The target is sarcosine oxidase subunit gamma from Acetobacteraceae, and the binder is a 64-residue minibinder.

Target sequence: MPDMSPHAVTIRPLAPWQIVDIAPFRCNPSSLAAILADAGFPAPEAGRTAVNATGRTAWAGRGHYFAIAPAGAPDIAARLRPLCAERAALTTQGDGRCAFRIGGERSAAFLASTTGIDLHPGIFRDGDVALGQIGHIGVHFWRTGEEGFDCLVFRSLANALHHHLTEAAAMFAAC
Starting binder sequence: MSKRERERYEWYLEIGKQILENLKKTEDPEMVEKYRKQIEKLIKLKRRISKELLEEFLEEMRRR

Here is the predicted structure of the unmutated complex.
């Protein structure tokens, strides 16, 4: 089938990310947050991402967040573990998760057809995070600017998600 | 209804109308079912999607 539009929704598998789940112990969160911010992984506000020159963090549910870096970056788990000793539980997540970039002028409208999460731009803004479902597949995703989303999914479901998103994008563009 | 609520309502209405137009153009029963699921998800989660969209959707399903 020929390309339907220059504004077509794009779905791009990304190279594997390094991902560390950080669960601060509740007794001393502020001193750890400062240390982690200086290391380039500031604690995000609930439901938000945070970005700086060295990395990204994303809220990951009750009291957890992910520290995220590209596969080729220095090992973030090795960097963070000594900083978090006795202050937070760390769990590596990168081996079990795959990332997709969903883009295009109509990407929010497209995704709204696949999920029950309210993606209206005035509701789900740049840097907002959702834990939910696309189709029947559990996903962890956030808006990255006006025309984009990053989406994490368990590796075992990544092919199913990719197929589902690709099919749904073709259906959305069929006008 | 506030201006913000109206803009959100219109945004979802436009999405639903696009899906309904795609449904109207397809003959494939498997694709019909997939479009039906998309519209139903919008209706269930956006209860304030217009009565007009719902009525057009139900009429289209009756034609099949």
């Amino acid at each position: 089938m020929p390309d339907m539009s220059p504004h077509a929704v794009t779905i791009r598998p990304l190279a594997p990310w390094q991902i560390v789940d950080i669960a601060p112990f509740r007794c001393n969160p502020s001193s750890l947050a400062a240390i982690l911010a200086d290391a380039g992984f500031p604690a995000p506000e609930a439901g938000r991402t945070a970005v700086n020159a060295t990395g990204r963090t994303a809220w990951a549910g009750r009291g957890h967040y992910f520290a995220i870096a590209p596969a080729g970056a220095p090992d973030i788990a090795a960097r963070l573990r000594p900083l978090c000793a006795e202050r937070a539980a760390l769990t590596t997540q990168g081996d079990g998760r795959c990332a997709f970039r969903i883009g295009g002028e109509r990407s929010a409208a497209f995704l709204a057809s696949t999920t029950g999460i309210d993606l209206h731009p005035g509701i789900f803004r740049d840097g907002d995070v959702a834990l939910g479902q696309i189709g029947h597949i559990g996903v962890h995703f956030w808006r990255t600017g006006e025309e984009g989303f990053d989406c994490l999914v368990f590796r075992s479901l990544a092919n199913a998600l990719h197929h589902h998103l690709t099919e749904a994008a073709a259906m959305f563009a069929a006008c | 209804m506030s201006k913000r609520e109206r803009e959100r309502y219109e945004w979802y209405l436009e999405i639903g109308k696009q899906i309904l137009e795609n449904l109207k153009k397809t003959e494939d029963p498997e694709m019909v079912e997939k479009y039906r699921k998309q519209i139903e998800k919008l209706i269930k989660l956006k209860r304030r999607i217009s009565k007009e969209l719902l009525e057009e959707f139900l009429e289209e399903m009756r034609r099949r």

Every structure and every binding outcome described here is computed by a predictive model; none has been measured. The starting design serves as the first running best.

If N22Q, a substitution on the binder's first helix, is tested, it should come out level with the running best. N22 hydrogen-bonds to the backbone of the target's M171 and lies against A174. Q22 bonds instead to the backbone of A174 and also reaches C175. Both side chains end in the same polar amide, which probably explains why the exchange costs so little. Nearby, binder Q18 lets go of target F172 and binder Y35 loses its bond to the M171 backbone. The starting design remains the running best, with N22 in place.

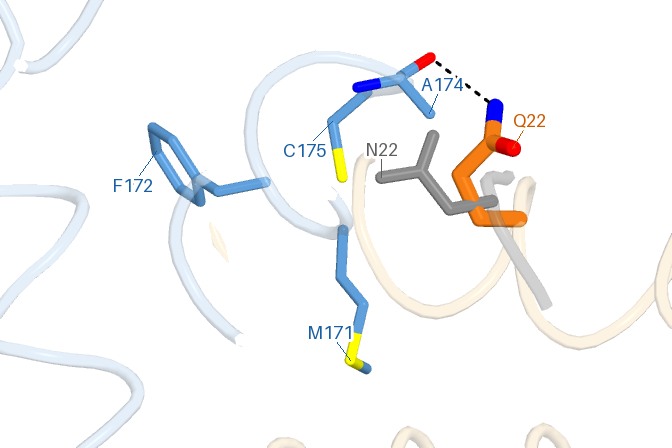
Close-up of N22Q, with the old side chain in gray, the new one in orange and the target's M171, F172, A174 and C175 in blue. The close-ups each come from a single predicted structure, whose polar contacts are dashed; the text goes by what most predictions agree on, which may be fewer bonds.

The K41R variant, changed on the binder's second helix, shows unchanged predicted binding to the target. K41 rests against the target's T115. R41 covers T114 as well as T115 and adds a hydrogen bond to the backbone of S113. The substitution swaps one long, positively charged side chain for another, which fits the level result, and the extra contacts bring no visible gain. K41 stays in the running best.

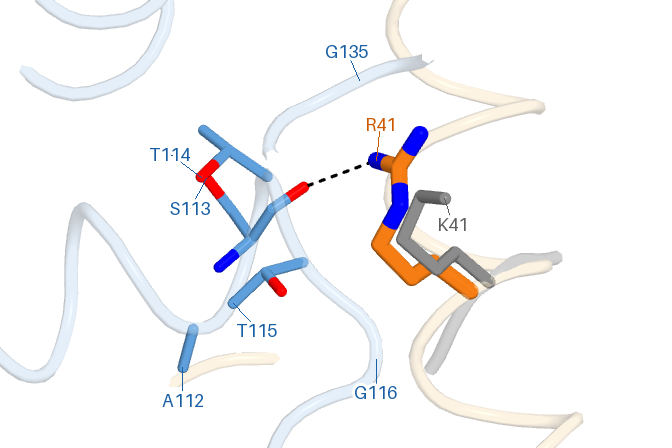
Close-up of K41R beside the target's S113, T114, T115 and G116.

With K41S/K46Y, both on the second helix, the predicted association of this binder with the target seems to improve. K41 lies against target T115, and K46 hydrogen-bonds to the backbone of target G116. Afterwards S41 only grazes S113, T115 and G116, while Y46 holds no lasting contact. Contacts at the edited positions shrink, so they don't explain the gain. Elsewhere, binder E7 now bonds to target H120 and binder K25 to the backbone of C175. The two substitutions arrive together, so neither can be credited alone. Both are carried forward in the new running best.

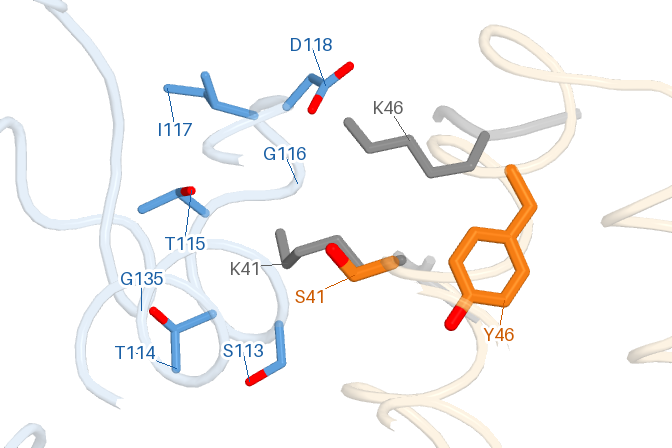
Close-up of K41S and K46Y near the target's S113, T115, G116 and D118.

If L13R/S41R is tested, it should come out behind the running best. L13, on the first helix, has no steady target contact, and neither does R13. At position 41, the light touch of serine gives way to an arginine lying across the target's T114, T115 and G116. More contact does not help here; a bulky, charged side chain may suit this spot less well than a small one, though L13R could share the blame. Binder E7 loses its bond to H120, and binder L42 leaves S113. The running best keeps L13 and S41.

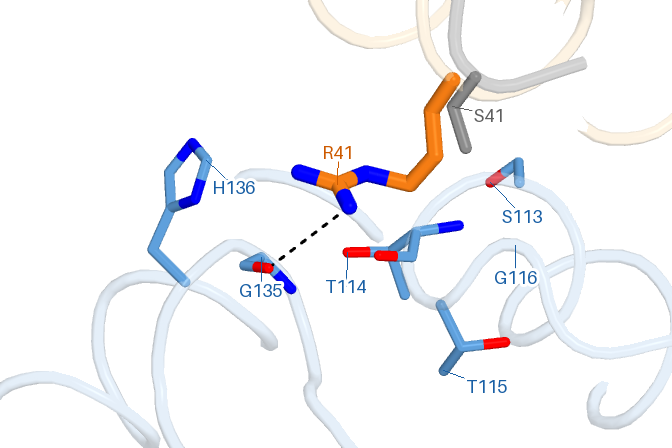
Close-up of S41R beside the target's S113, T114, T115 and G116.

The N22Q/Q38M variant shows improved predicted binding to the target. N22 bonds to the backbone of target M171, F172 and A174; Q22 gives up those bonds and rests against A174 and C175. On the second helix, Q38 hydrogen-bonds to target S113, whereas M38 lies against S113 and A168. A flexible, nonpolar side chain plausibly suits the alanine there. N22Q alone is level in the starting design, which hints that Q38M matters more, but Q38M is never tried by itself. Both substitutions join the running best.

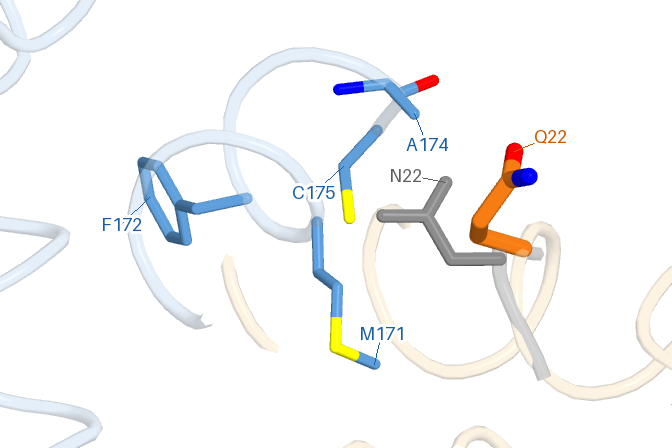
Close-up of N22Q beside the target's M171, F172, A174 and C175.

With L42M/L45M, two substitutions on the second helix, the predicted association of this binder with the target seems to hold. L42 lies against target A112 and S113, and M42 keeps only S113. L45 covers target G116, I117 and D118, and M45 covers the same three. Methionine is nonpolar and close to leucine in size, a likely reason for the level outcome. Binder W11 gains A112 and L119, while binder I19 loses F172 and C175. The running best retains both leucines.

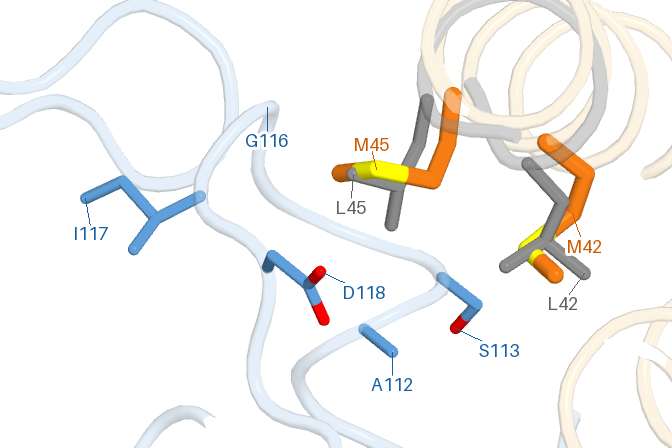
Close-up of L42M and L45M near the target's A112, S113, G116, I117 and D118.

If Y12M, on the first helix, is tested, it should come out behind the running best. Y12 hydrogen-bonds to the side chain of target D118 and to the backbone of L119, and its ring rests against D118. M12 does little more than brush A112. Methionine has no hydroxyl group to replace those polar contacts, which probably accounts for the loss. Binder W11 picks up A112 and L119, and binder Y46 bonds to D118, but this does not make up the difference. Y12 stays.

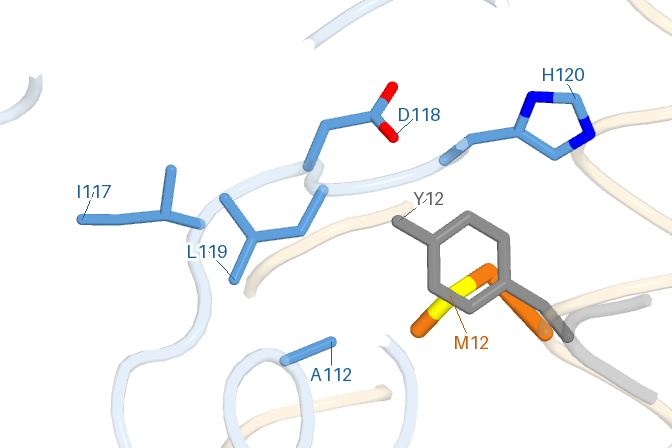
Close-up of Y12M beside the target's A112, D118, L119 and H120.

The I15E/Q22L variant, with both substitutions on the first helix, shows reduced predicted binding to the target. I15 sits against target A109 and F172. E15 keeps A109 and forms a salt bridge with R106, but leaves F172. Q22 touches A174 and C175, and L22 keeps only A174. Placing a charge where a nonpolar side chain met F172 may outweigh the new salt bridge, although the pair cannot be separated. The running best is unchanged.

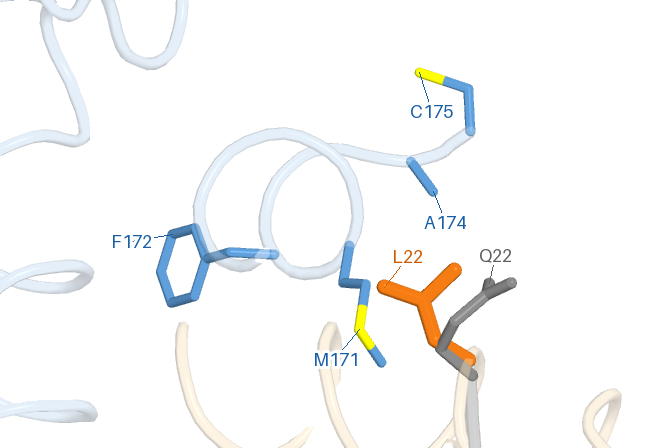
Close-up of Q22L beside the target's M171, F172, A174 and C175.

With R8T/Q18F, again on the first helix, the predicted association of this binder with the target seems to deteriorate badly. R8 forms a salt bridge with target D118 and lies against H120 and I123; Q18 hydrogen-bonds to target R106. For the new pair the model gives no binding arrangement firm enough to read contacts from. Threonine is short and uncharged, so it cannot replace arginine's salt bridge, a likely part of the loss. How much Q18F contributes is unresolved. R8 and Q18 both remain.

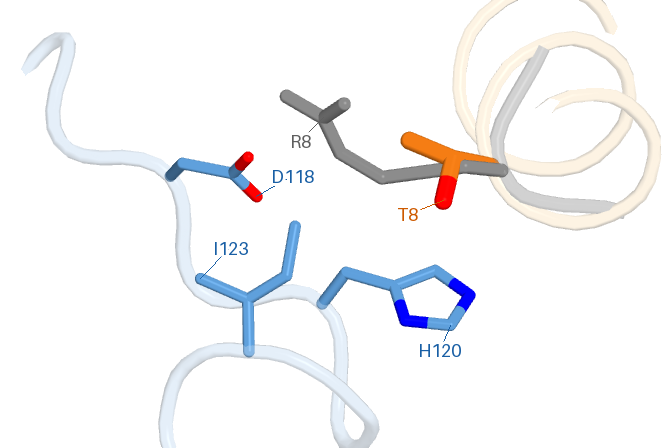
Close-up of R8T near the target's D118, H120 and I123.

If S41D, on the second helix, is tested, it should come out far behind the running best. S41 hydrogen-bonds to the backbone of target S113 and G116, while D41 merely grazes S113. This is a single substitution, so the large predicted loss belongs to it. The negative charge, left without a partner on the target, is a plausible reason. Binder M38 also loses its hold on S113, while W11 gains A112 and L119. S41 stays in the running best.

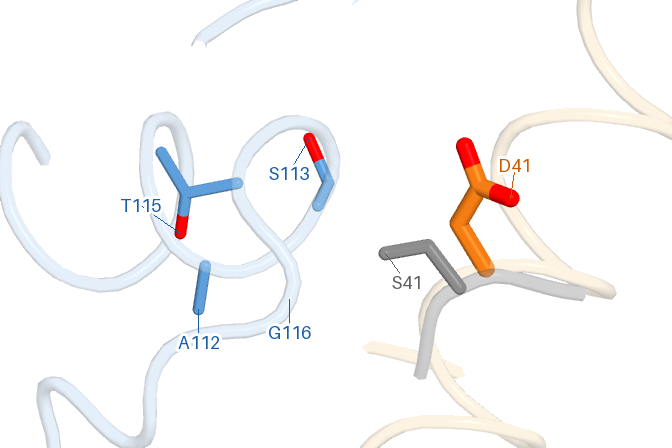
Close-up of S41D beside the target's A112, S113, T115 and G116.

The I19L/L42Q variant, changed once on each helix, shows reduced predicted binding to the target. I19 rests against target F172 and C175, and L19 touches both only lightly. L42 covers target A112 and S113; Q42 keeps S113 alone. A polar amide may be a poorer neighbor for A112 than leucine, but the weaker contact at position 19 could matter equally. Binder M38 shifts from S113 and A168 to M171. Neither substitution is carried forward.

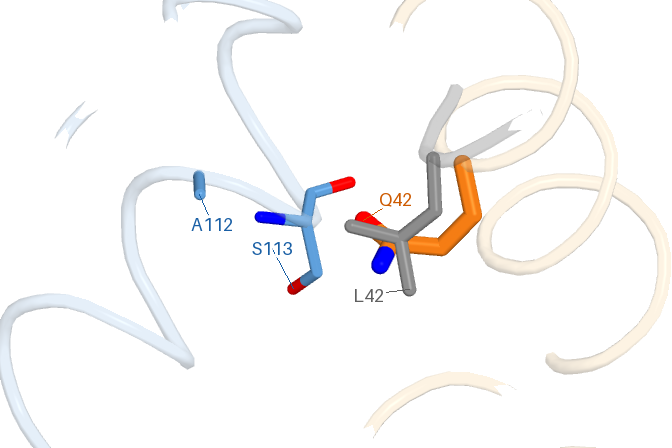
Close-up of L42Q beside the target's A112 and S113.

With L42H, on the second helix, the predicted association of this binder with the target seems to deteriorate. L42 lies against target A112 and S113, and H42 retains only S113. The M42 variant also gives up A112 yet stays level, so the lost contact is not a full answer; histidine's polarity is a more likely one. Binder R48 gains a hydrogen bond to the backbone of G116, without rescuing the design. L42 remains in the running best.

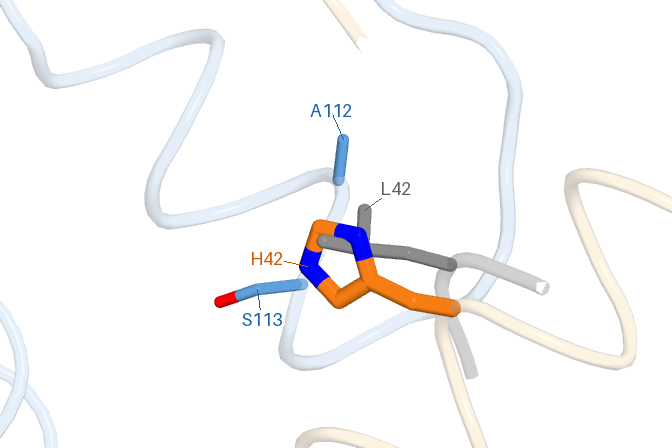
Close-up of L42H beside the target's A112 and S113.

If Y46I, toward the end of the second helix, is tested, it should come out far ahead of the running best. Neither Y46 nor I46 holds a steady contact with the target, so direct contact does not explain this large predicted gain. Around it, binder Y12 and L45 now reach target A112, L42 leaves A112, and R48 bonds to the backbone of G116. That last bond also appears in the weaker L42H variant, so it is not enough by itself. The cause stays open. I46 enters the new running best.

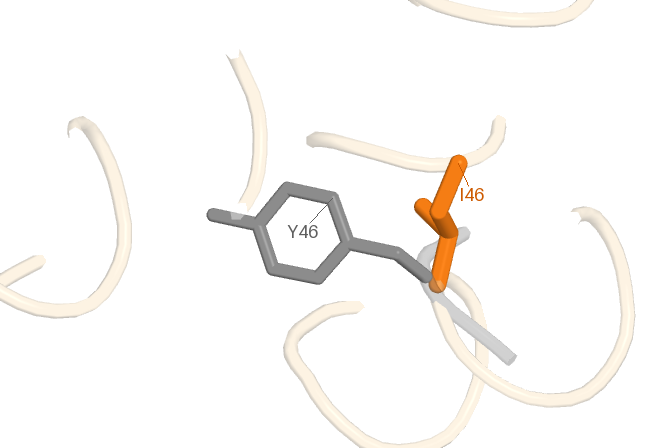
Close-up of Y46I, where no target residue is close enough to be drawn.

The K34F variant, on the second helix, shows unchanged predicted binding to the target. K34 forms a salt bridge with target E167 and lies against M171. F34 gives up the charge pairing and spreads over H164, E167, A168 and M171. The wider aromatic contact probably offsets the missing salt bridge. Binder Q22 also gains a bond to the backbone of A174. The running best keeps K34.

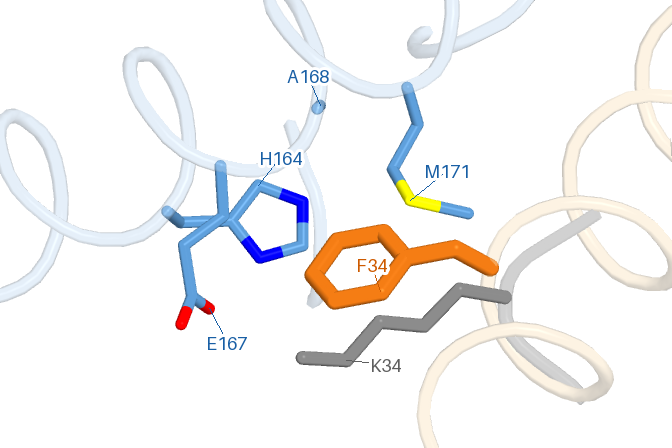
Close-up of K34F beside the target's H164, E167, A168 and M171.

With E7L/K34Y, one substitution on each helix, the predicted association of this binder with the target seems to hold. E7 only brushes target H120, and L7 does the same. At position 34, tyrosine replaces the lysine's salt bridge to E167 with contact across H164, E167, A168 and M171, much as phenylalanine does. Again, broader aromatic contact plausibly balances the lost charge pairing. The running best keeps E7 and K34.

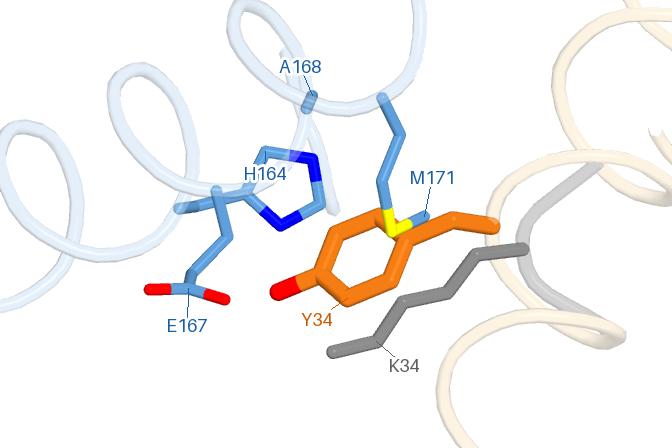
Close-up of K34Y beside the target's H164, E167, A168 and M171.

If W11T/Y35M is tested, it should come out far behind the running best. W11, on the first helix, covers target A108, A109, H120 and P121; T11 merely brushes R106, A109 and H120. Y35, on the second helix, hydrogen-bonds to the backbone of target M171 and rests against it, and M35 holds nothing steadily. Replacing a large aromatic with a small side chain likely costs much of the contact, but the two losses cannot be weighed separately. W11 and Y35 stay.

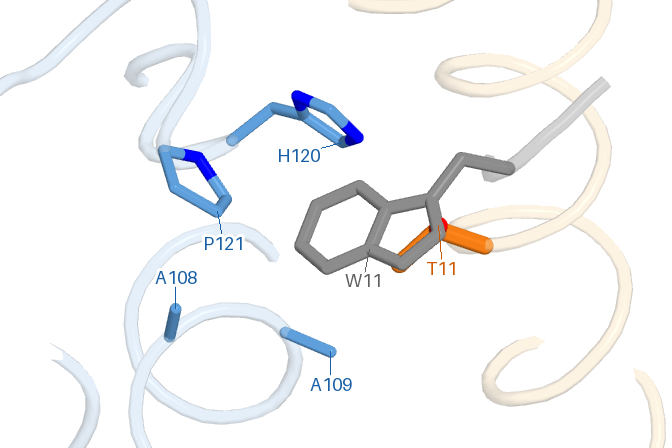
Close-up of W11T beside the target's A108, A109, H120 and P121.

The Q22H/S41K variant, split between the two helices, shows reduced predicted binding to the target. H22 keeps the contacts of Q22 with target A174 and C175 and adds a hydrogen bond to the A174 backbone. S41 bonds to the backbone of S113, while K41 loses that bond and lies against S113, T114 and G116. The larger, charged side chain at 41 may be the poorer fit, though the pairing leaves this uncertain. The running best retains Q22 and S41.

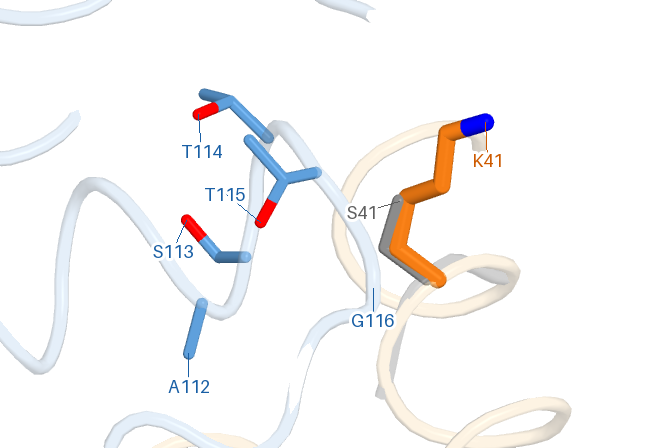
Close-up of S41K beside the target's S113, T114, T115 and G116.

With I19L/Y35V, again one on each helix, the predicted association of this binder with the target seems to deteriorate. I19 touches target C175, and L19 moves to F172. Y35 bonds to the M171 backbone and rests against that residue; V35 keeps the contact but not the bond. Valine has no polar group to make it, a probable contributor to the loss. Binder K34 leaves M171, and binder E30 now sits near the like-charged E167. I19 and Y35 remain.

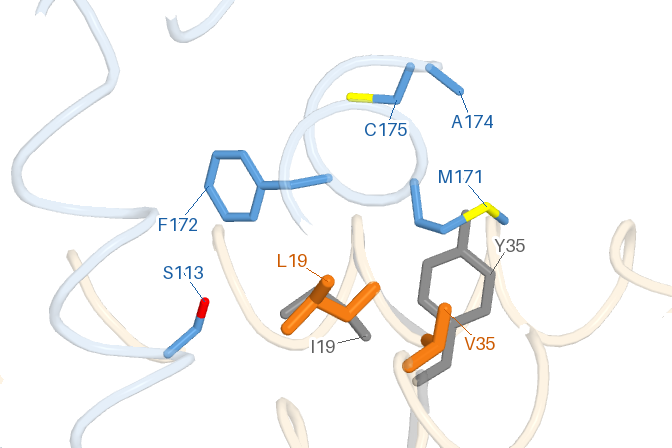
Close-up of I19L and Y35V near the target's M171, F172 and C175.

If E7L, on the first helix, is tested alone, it should come out level with the running best. E7 barely reaches target H120, and L7 reaches it no better. With so little contact on either side, a charged and a nonpolar residue probably serve equally well. The running best keeps E7.

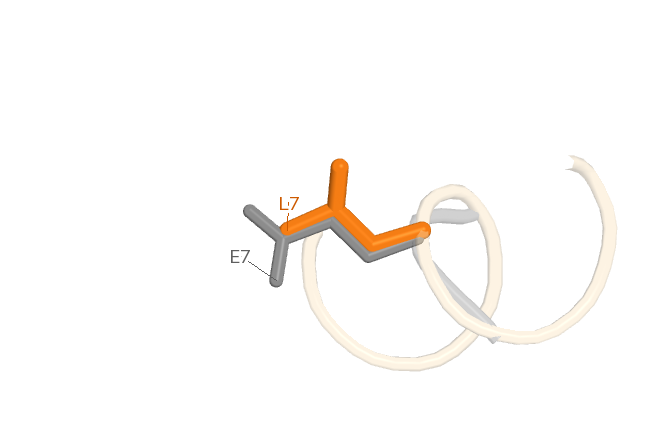
Close-up of E7L, where no target residue is close enough to be drawn.

The overall best is therefore the design that gains I46. Compared with the starting sequence it carries N22Q, Q38M, K41S and K46I, and its predicted binding is far stronger than the start's.

Final binder sequence: MSKRERERYEWYLEIGKQILEQLKKTEDPEMVEKYRKMIESLIKLIRRISKELLEEFLEEMRRR

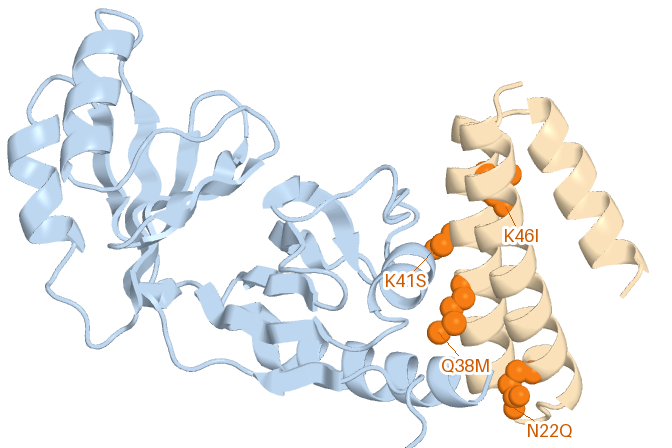
The whole final complex, with the target in pale blue, the binder in pale orange and the side chains that differ from the start as orange spheres.

On the first helix, the predictions favor a tyrosine at 12, whose hydroxyl and ring both serve the target's D118 and L119. They also favor a large aromatic at 11 over A108, A109, H120 and P121, and an arginine at 8 to pair with D118, though the evidence for each comes from a double substitution. Isoleucine at 15 and 19 looks preferable to the alternatives tried, with the same caution. Position 22 accepts either amide, asparagine or glutamine.

On the second helix, position 41 favors a small, polar serine near S113 and G116. Aspartate is the clearest thing to avoid there, and long, positively charged side chains also fare worse in the serine-containing designs, though always alongside another change. Position 42 wants a nonpolar side chain: leucine serves, methionine appears tolerated, and histidine costs binding. Methionine at 38 belongs to an improving pair, and tyrosine at 35 offers M171 both a bond and a surface. Position 34 is flexible, taking lysine for E167 or an aromatic for the wider patch around it. Isoleucine at 46 is strongly favored over tyrosine, for reasons the contacts do not reveal. Across the site, added contacts alone are a poor guide: the type of side chain matters as much as how much it touches.